Biochemist: The target is a phage tail protein, possibly just one domain of it: MDKLIIQLSSPIQFGREEISELDIRRPTGRDLMGLEIKFSPDSLILDAKTLFALVGKLTNIPPNVLAQMDSADAFVLSAEMQGFLLSGRQTGQTTPQ

The starting binder is a nanobody, numbered sequentially along its chain: QVQLVETGGGLVQPGGSLRLSCTASGFTDKISALTWYRQAPGKQRELVAVIVIRYDISNYTDSVRGRFTISRDNTKNMVYLQMNSLKPEDTAVYYCNVYPPRSWGQGTQVTVSS

Computed backbone of the complex, before any changes:
């Protein structure tokens, strides 16, 4: 089963529930439609708007709820999503130059 | 219970290089990411680099991207920070940690004098 589990350092509030863990399913091409996801030779760059929109689709948590997360959590989440999206781009293969 | 020991700091001229090392002792299984933070006097501690263990993917704040490289020993929970082209604004105490952090070590002082 291929999914990404992220532990938040600071919980976020979604209604009456406190969320400290994100359970992120693997995206399909449909999940990426309408998002500006830019790939460069050395990195994948997700601005915060795109990051929360994508993670919102993959967790069913509204982006405005995800936007409550601490900035360090968002920073780490961005790196985790990069690896998750680029899983076939391991070292030695993916980014010449 | 996890103890973190940072080493390798020092005084260096602008444009110089340092390599920081970090060892963790204690119970460290199920660690998803290893990090470096820094804290300059009077400022909040900030996350500057992360390496995601599962994917071996790194990320950096913009101010250090292209100058700093985080790496790890694939067989241990050890992490390194290679710092090149150092600038006075890099002056800070540097800390390594797991993510999410549980506790903080003493850090290692990096001073870049102009």
């Amino acid at each position: 089963m291929d999914k990404l589990i992220i532990q938040l350092s600071s919980p976020i509030q979604f209604g009456r529930e406190e969320i400290s863990e994100l359970d992120i399913r693997r995206p399909t091409g449909r999940d990426l439609m309408g998002l500006e996801i830019k790939f460069s030779p050395d990195s994948l760059i997700l601005d915060a708007k795109t990051l929360f929109a994508l993670v919102g689709k993959l967790t069913n948590i509204p982006p405005n709820v995800l936007a409550q997360m601490d900035s360090a959590d968002a920073f780490v989440l961005s790196a985790e999503m990069q690896g998750f999206l680029l899983s076939g781009r391991q070292t030695g293969q993916t980014t010449p130059q | 219970q996890v103890q973190l020991v940072e080493t390798g700091g020092g005084l260096v001229q602008p444009g110089g290089s340092l390599r920081l090392s970090c060892t963790a002792s204690g119970f460290t299984d199920k660690i998803s990411a290893l990090t470096w933070y820094r804290q300059a006097p009077g400022k909040q501690r900030e996350l500057v680099a992360v390496i995601v263990i599962r994917y071996d993917i790194s990320n950096y704040t913009d101010s250090v991207r292209g100058r700093f490289t985080i790496s790890r020993d694939n067989t241990k929970n050890m992490v390194y920070l290679q710092m090149n082209s150092l600038k006075p604004e890099d002056t800070a105490v540097y800390y390594c940690n797991v993510y999410p952090p549980r506790s903080w070590g003493q850090g290692t002082q990096v001073t870049v004098s102009s």

Where do they meet?

Structural biologist: Every structure and outcome here is computed, and none is measured. The site is mainly the target's helical stretch from A72 to S87, beside the strand L4 to I6 and the loop residue S9. The binder's framework L47 and CDR2 residues V50 and N59 gather around target F75, while V52, Y55 and I57 lie farther along the helix. In CDR3, Y99 hydrogen-bonds to target A72 and D73, and P100 rests against Q7 and S9.

Biochemist: Does D56G, in CDR2, damage the interface?

Structural biologist: Yes, predicted binding suffers. The binder's D56 has no stable contact with the target, so contacts don't explain this, and the variant cannot be placed reliably. Glycine may make the loop too flexible.

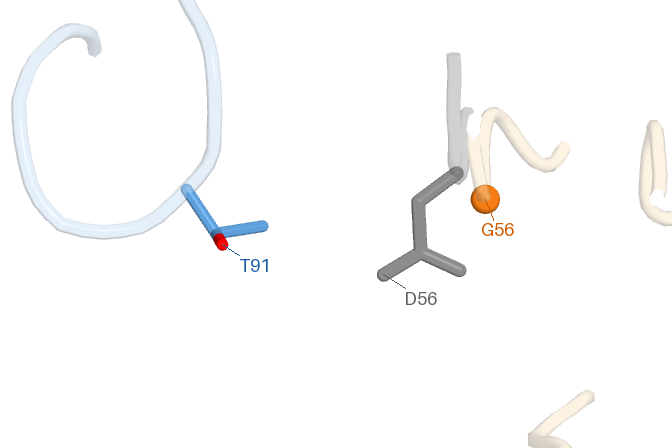
D56G overlaid on the earlier pose near target T91, with the old side chain gray, the new one orange and target residues blue. In every panel, a dashed line is a polar contact in that particular model; only those that persist from model to model count as bonds in the text.

Biochemist: Does Y55R+I57T push affinity up or down?

Structural biologist: Down, in the prediction. The binder's Y55 lies against target G83 and F84, and I57 against Q82. The pair trades these greasy surfaces for charged and polar ones, and the pose becomes uncertain. I can't divide the blame between them.

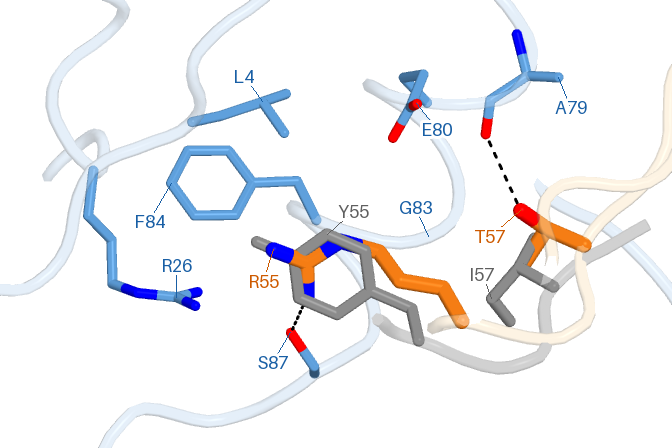
Y55R+I57T, with target residues including E80, G83, F84 and S87.

Biochemist: How does S58A rank against the best design so far?

Structural biologist: Above it in predicted binding, so it is carried forward. This CDR2 serine makes no lasting contact, and alanine only grazes target A79. That hardly explains the gain, though losing the hydroxyl might help the neighboring binder residues settle.

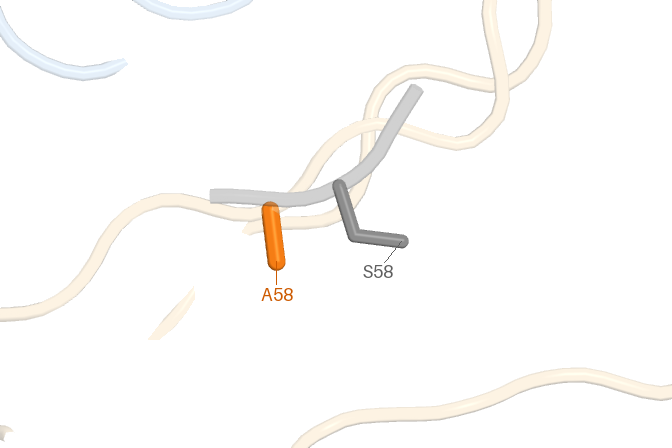
S58A, with no target residue near enough to be drawn.

Biochemist: How is binding affected by N59D?

Structural biologist: Very negatively, by the prediction. The binder's N59 packs against target F75 and hydrogen-bonds to its backbone, whereas the aspartate variant has no dependable pose. Aspartate keeps the shape but cannot donate a hydrogen bond, and its charge probably sits poorly beside that ring.

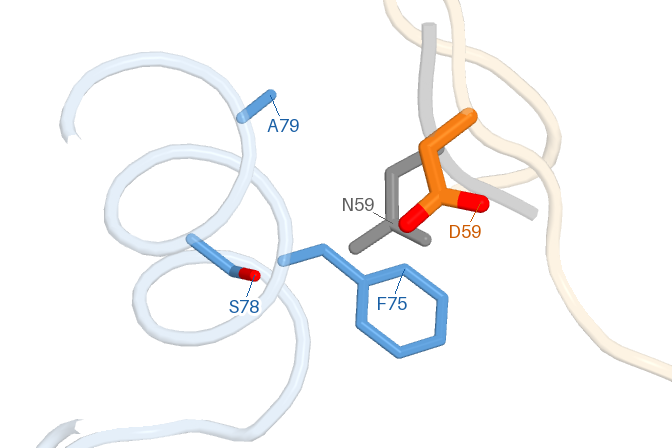
N59D beside target F75, S78 and A79.

Biochemist: Does V50T harm the interface?

Structural biologist: Yes, modelled binding suffers badly. The binder's V50 now rests on target V76. Threonine swaps a methyl for a hydroxyl, and the binder's placement becomes unclear. I infer that this hydrophobic patch tolerates a polar group poorly, even at the same size.

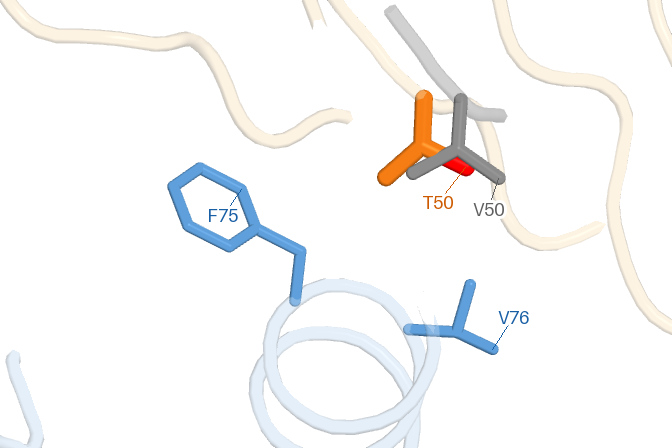
V50T facing target F75 and V76.

Biochemist: Which way does Y55T move affinity?

Structural biologist: Down, as computed. In the best design so far, the binder's tyrosine spans target E80, G83, F84 and S87, while threonine reaches only G83. Glycine leaves an open patch on a helix, and a broad ring probably covers it better than a short branch.

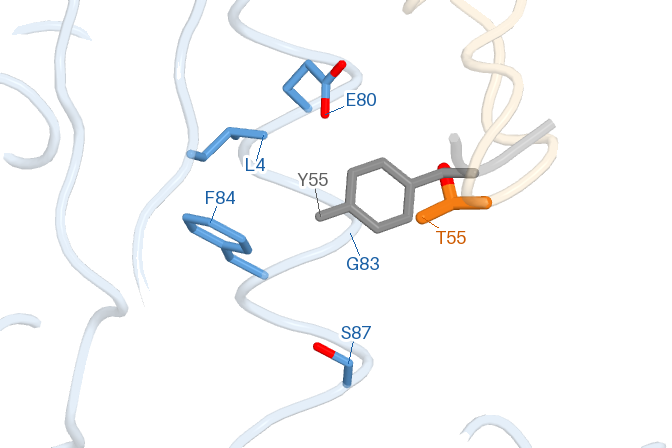
Y55T with target L4, E80, G83, F84 and S87.

Biochemist: Where does R54K stand against the best design so far?

Structural biologist: Far below it in predicted binding. The binder's R54, in CDR2, packs against target L4 and forms a salt bridge with E80. Lysine keeps the charge, yet yields no trustworthy pose. Arginine's longer reach and flat guanidinium group may be what links strand and helix.

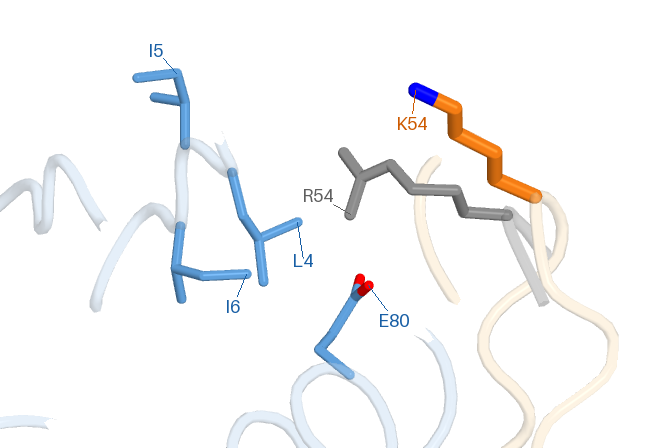
R54K overlaid on the earlier pose, with target L4, I5, I6 and E80.

Biochemist: What does Y99N do to binding?

Structural biologist: It is predicted to weaken it greatly. The binder's Y99 hydrogen-bonds to target S9 and D73, and also lies against A72 and V76. With asparagine the pose is unresolved. A small amide can still hydrogen-bond, but presumably cannot replace the ring's packing surface.

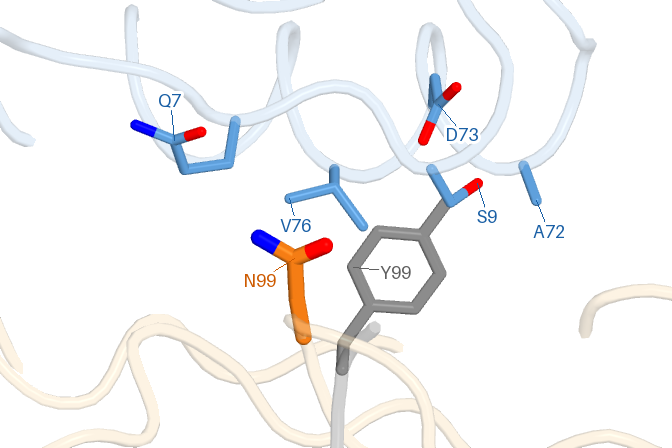
Y99N among target Q7, S9, A72, D73 and V76.

Biochemist: Is R54Y+N59S damaging?

Structural biologist: Yes, binding likely suffers. Tyrosine cannot make the salt bridge to target E80, and serine may be too short for the bond to target F75, but the pose is too uncertain to check. The contacts don't explain why this pair loses less than R54K or N59D alone.

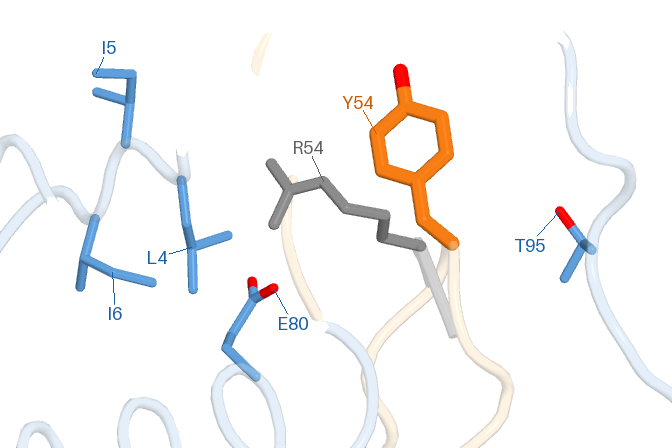
R54Y, with target residues including L4, I5, I6 and E80.

Biochemist: Does V52R+R54N raise or lower affinity?

Structural biologist: It lowers expected affinity sharply. The binder's V52 fits against target A79 and E80, where arginine may be too bulky, and asparagine at 54 gives up the charge that pairs with E80. No convincing pose emerges, and either mutation could be responsible.

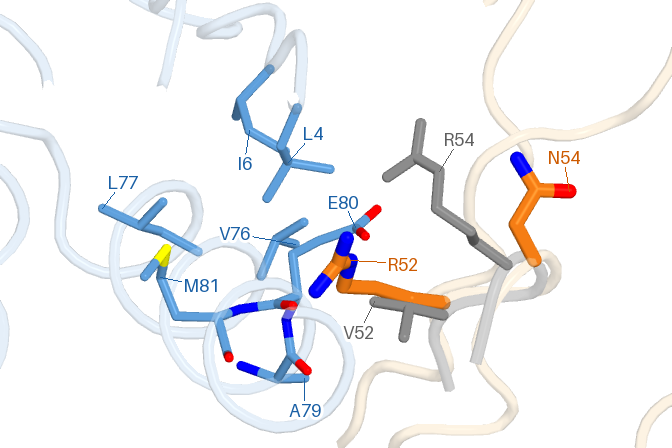
V52R+R54N overlaid on the earlier pose, with target residues including L4, V76, A79 and E80.

Biochemist: How does Y55A compare with the best design so far?

Structural biologist: It ranks lower in predicted binding. Alanine keeps target G83 but loses E80, F84 and S87. Elsewhere, the binder's S32 gains a hydrogen bond to target E80 and I57 reaches L86, while the binder's T61 leaves F75. The new contacts apparently cannot make up for the ring.

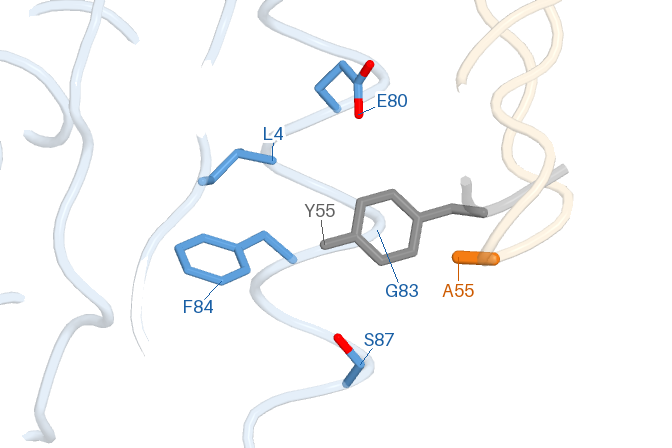
Y55A with target L4, E80, G83, F84 and S87.

Biochemist: How does binding respond to Y55W?

Structural biologist: Positively, in the model, and this becomes the best design so far. Tryptophan covers target E80, G83, F84 and S87 as tyrosine does, and adds hydrogen bonding to E80, including its backbone. Given the losses with threonine and alanine, this spot seems to favor a broad ring, with the indole NH a likely bonus.

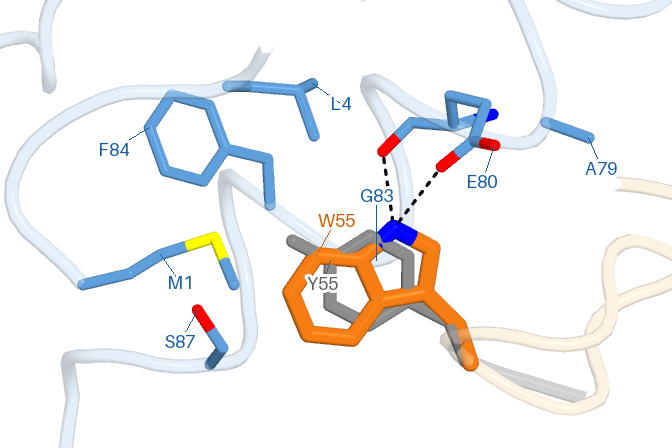
Y55W, with target residues including A79, E80, G83, F84 and S87.

Biochemist: Does S32D+R54K hurt the interface?

Structural biologist: Yes, predicted binding falls steeply. The binder's S32, in CDR1, only brushes target E80, while R54 holds L4 and E80. Neither replacement keeps a stable contact, and the binder's Y99 loses its packing on target S9. Aspartate may repel E80, but lysine alone is already very costly in the earlier step.

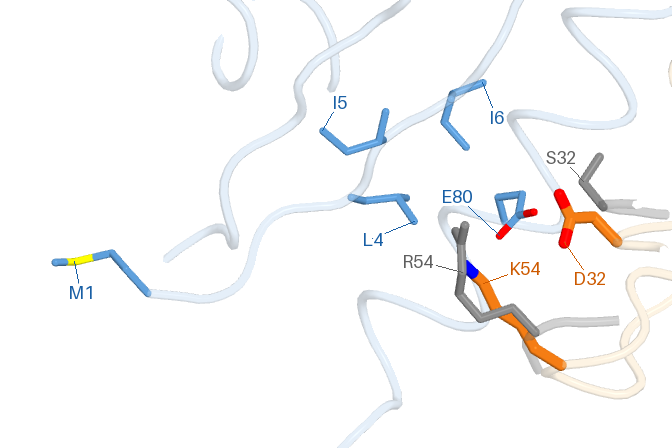
S32D+R54K near target M1, L4, I5, I6 and E80.

Biochemist: Does L34F+Y99H send affinity up or down?

Structural biologist: Up, according to the prediction, and both are kept. Histidine gives up target S9 and the backbone bond to D73, but still packs on A72, D73 and V76 and hydrogen-bonds to D73. Unlike asparagine, it retains a ring. The binder's V52 also gains contact with target V76. Neither leucine nor phenylalanine at CDR1 position 34 steadily touches the target, so any effect there is presumably indirect. Neither mutation can be credited alone.

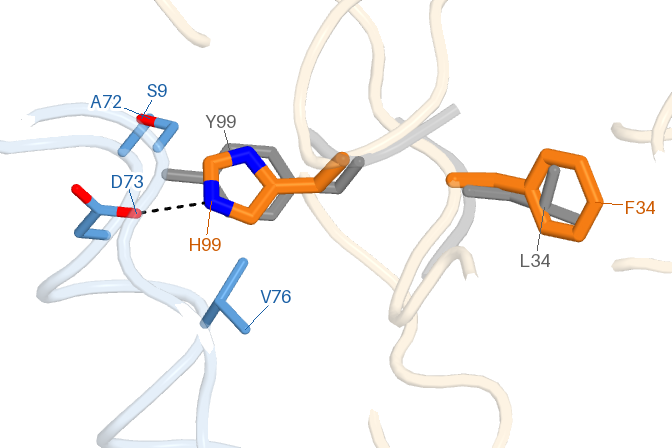
L34F+Y99H with target S9, A72, D73 and V76.

Biochemist: Where would you rank V50L+I57T against the best design so far?

Structural biologist: Below it, for modelled binding. Leucine still meets target F75 and V76, but threonine loses isoleucine's hold on target A79 and Q82. The binder's V52 leaves V76, and N59 picks up A79 but loses its bond to the F75 backbone. Leucine may crowd its neighbors, or the lost isoleucine may be the cause.

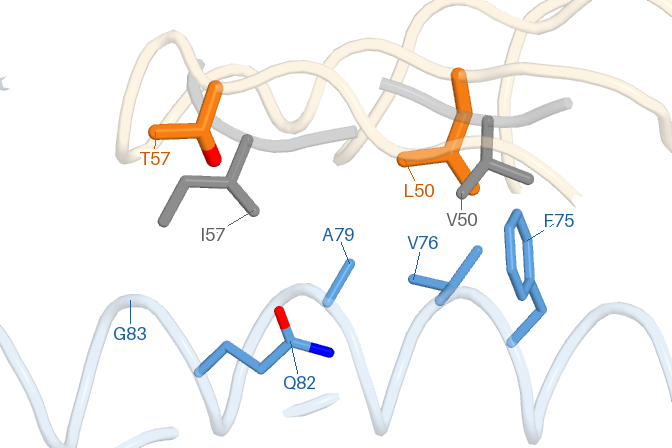
V50L+I57T along target F75, V76, A79, Q82 and G83.

Biochemist: What is the effect of V50Q on binding?

Structural biologist: Strongly negative, as predicted. Glutamine keeps target F75 and V76 and adds a hydrogen bond to the V76 backbone, while the binder's H99 bonds to target S9 and P100 reaches Q7. However, the binder's L47 loses A72, V52 loses V76, and N59 loses its bond to F75. As with threonine, a polar group seems to suit this patch badly, even when it finds a partner.

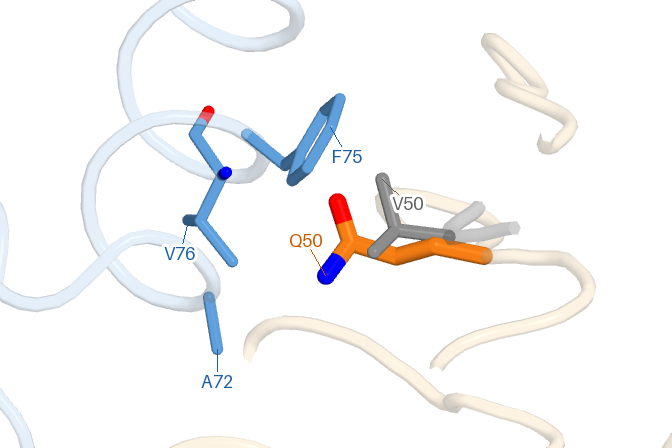
V50Q beside target A72, F75 and V76.

Biochemist: Which design is best overall?

Structural biologist: The one carrying L34F+Y55W+S58A+Y99H, which has a confidently modelled interface and far better predicted binding than the start: QVQLVETGGGLVQPGGSLRLSCTASGFTDKISAFTWYRQAPGKQRELVAVIVIRWDIANYTDSVRGRFTISRDNTKNMVYLQMNSLKPEDTAVYYCNVHPPRSWGQGTQVTVSS

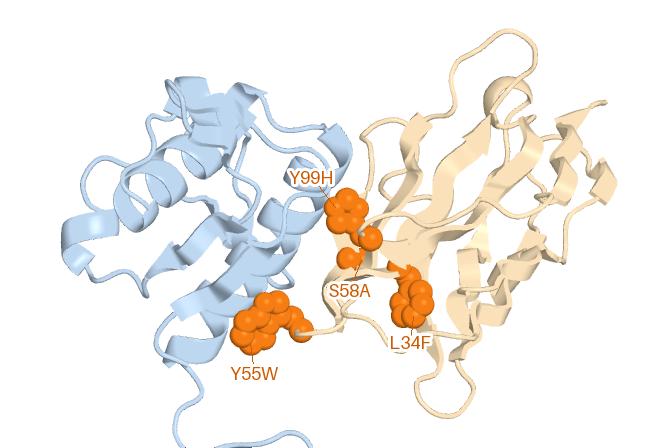
The whole final complex, with the target pale blue, the binder pale orange and side chains that differ from the start as orange spheres.

Biochemist: So what does this target want from a binder?

Structural biologist: The predictions favor nonpolar cover along its helix, with well-placed polar bonds around it. The binder's V50 and V52 supply compact hydrophobic packing from target F75 to E80, flanked by L47 and T61 on F75 and by I57 on A79 and Q82. Position 55 favors a large ring over target G83 and F84, with tryptophan the best of those tried.

Binder position 54 favors arginine, which in the final model touches target L4, bonds to the I5 backbone and pairs with E80. Position 59 favors asparagine, for the F75 backbone. Position 99 suits a ring that can hydrogen-bond to target D73, either tyrosine or, alongside F34, histidine. Alanine at 58 is favored too, despite minimal contact.

The predictions argue against polar side chains at binder position 50, small ones at 55, lysine at 54, glycine at 56, aspartate at 59 and asparagine at 99. Keeping the same charge or shape is no guarantee here, and an added hydrogen bond may not pay for disturbed packing.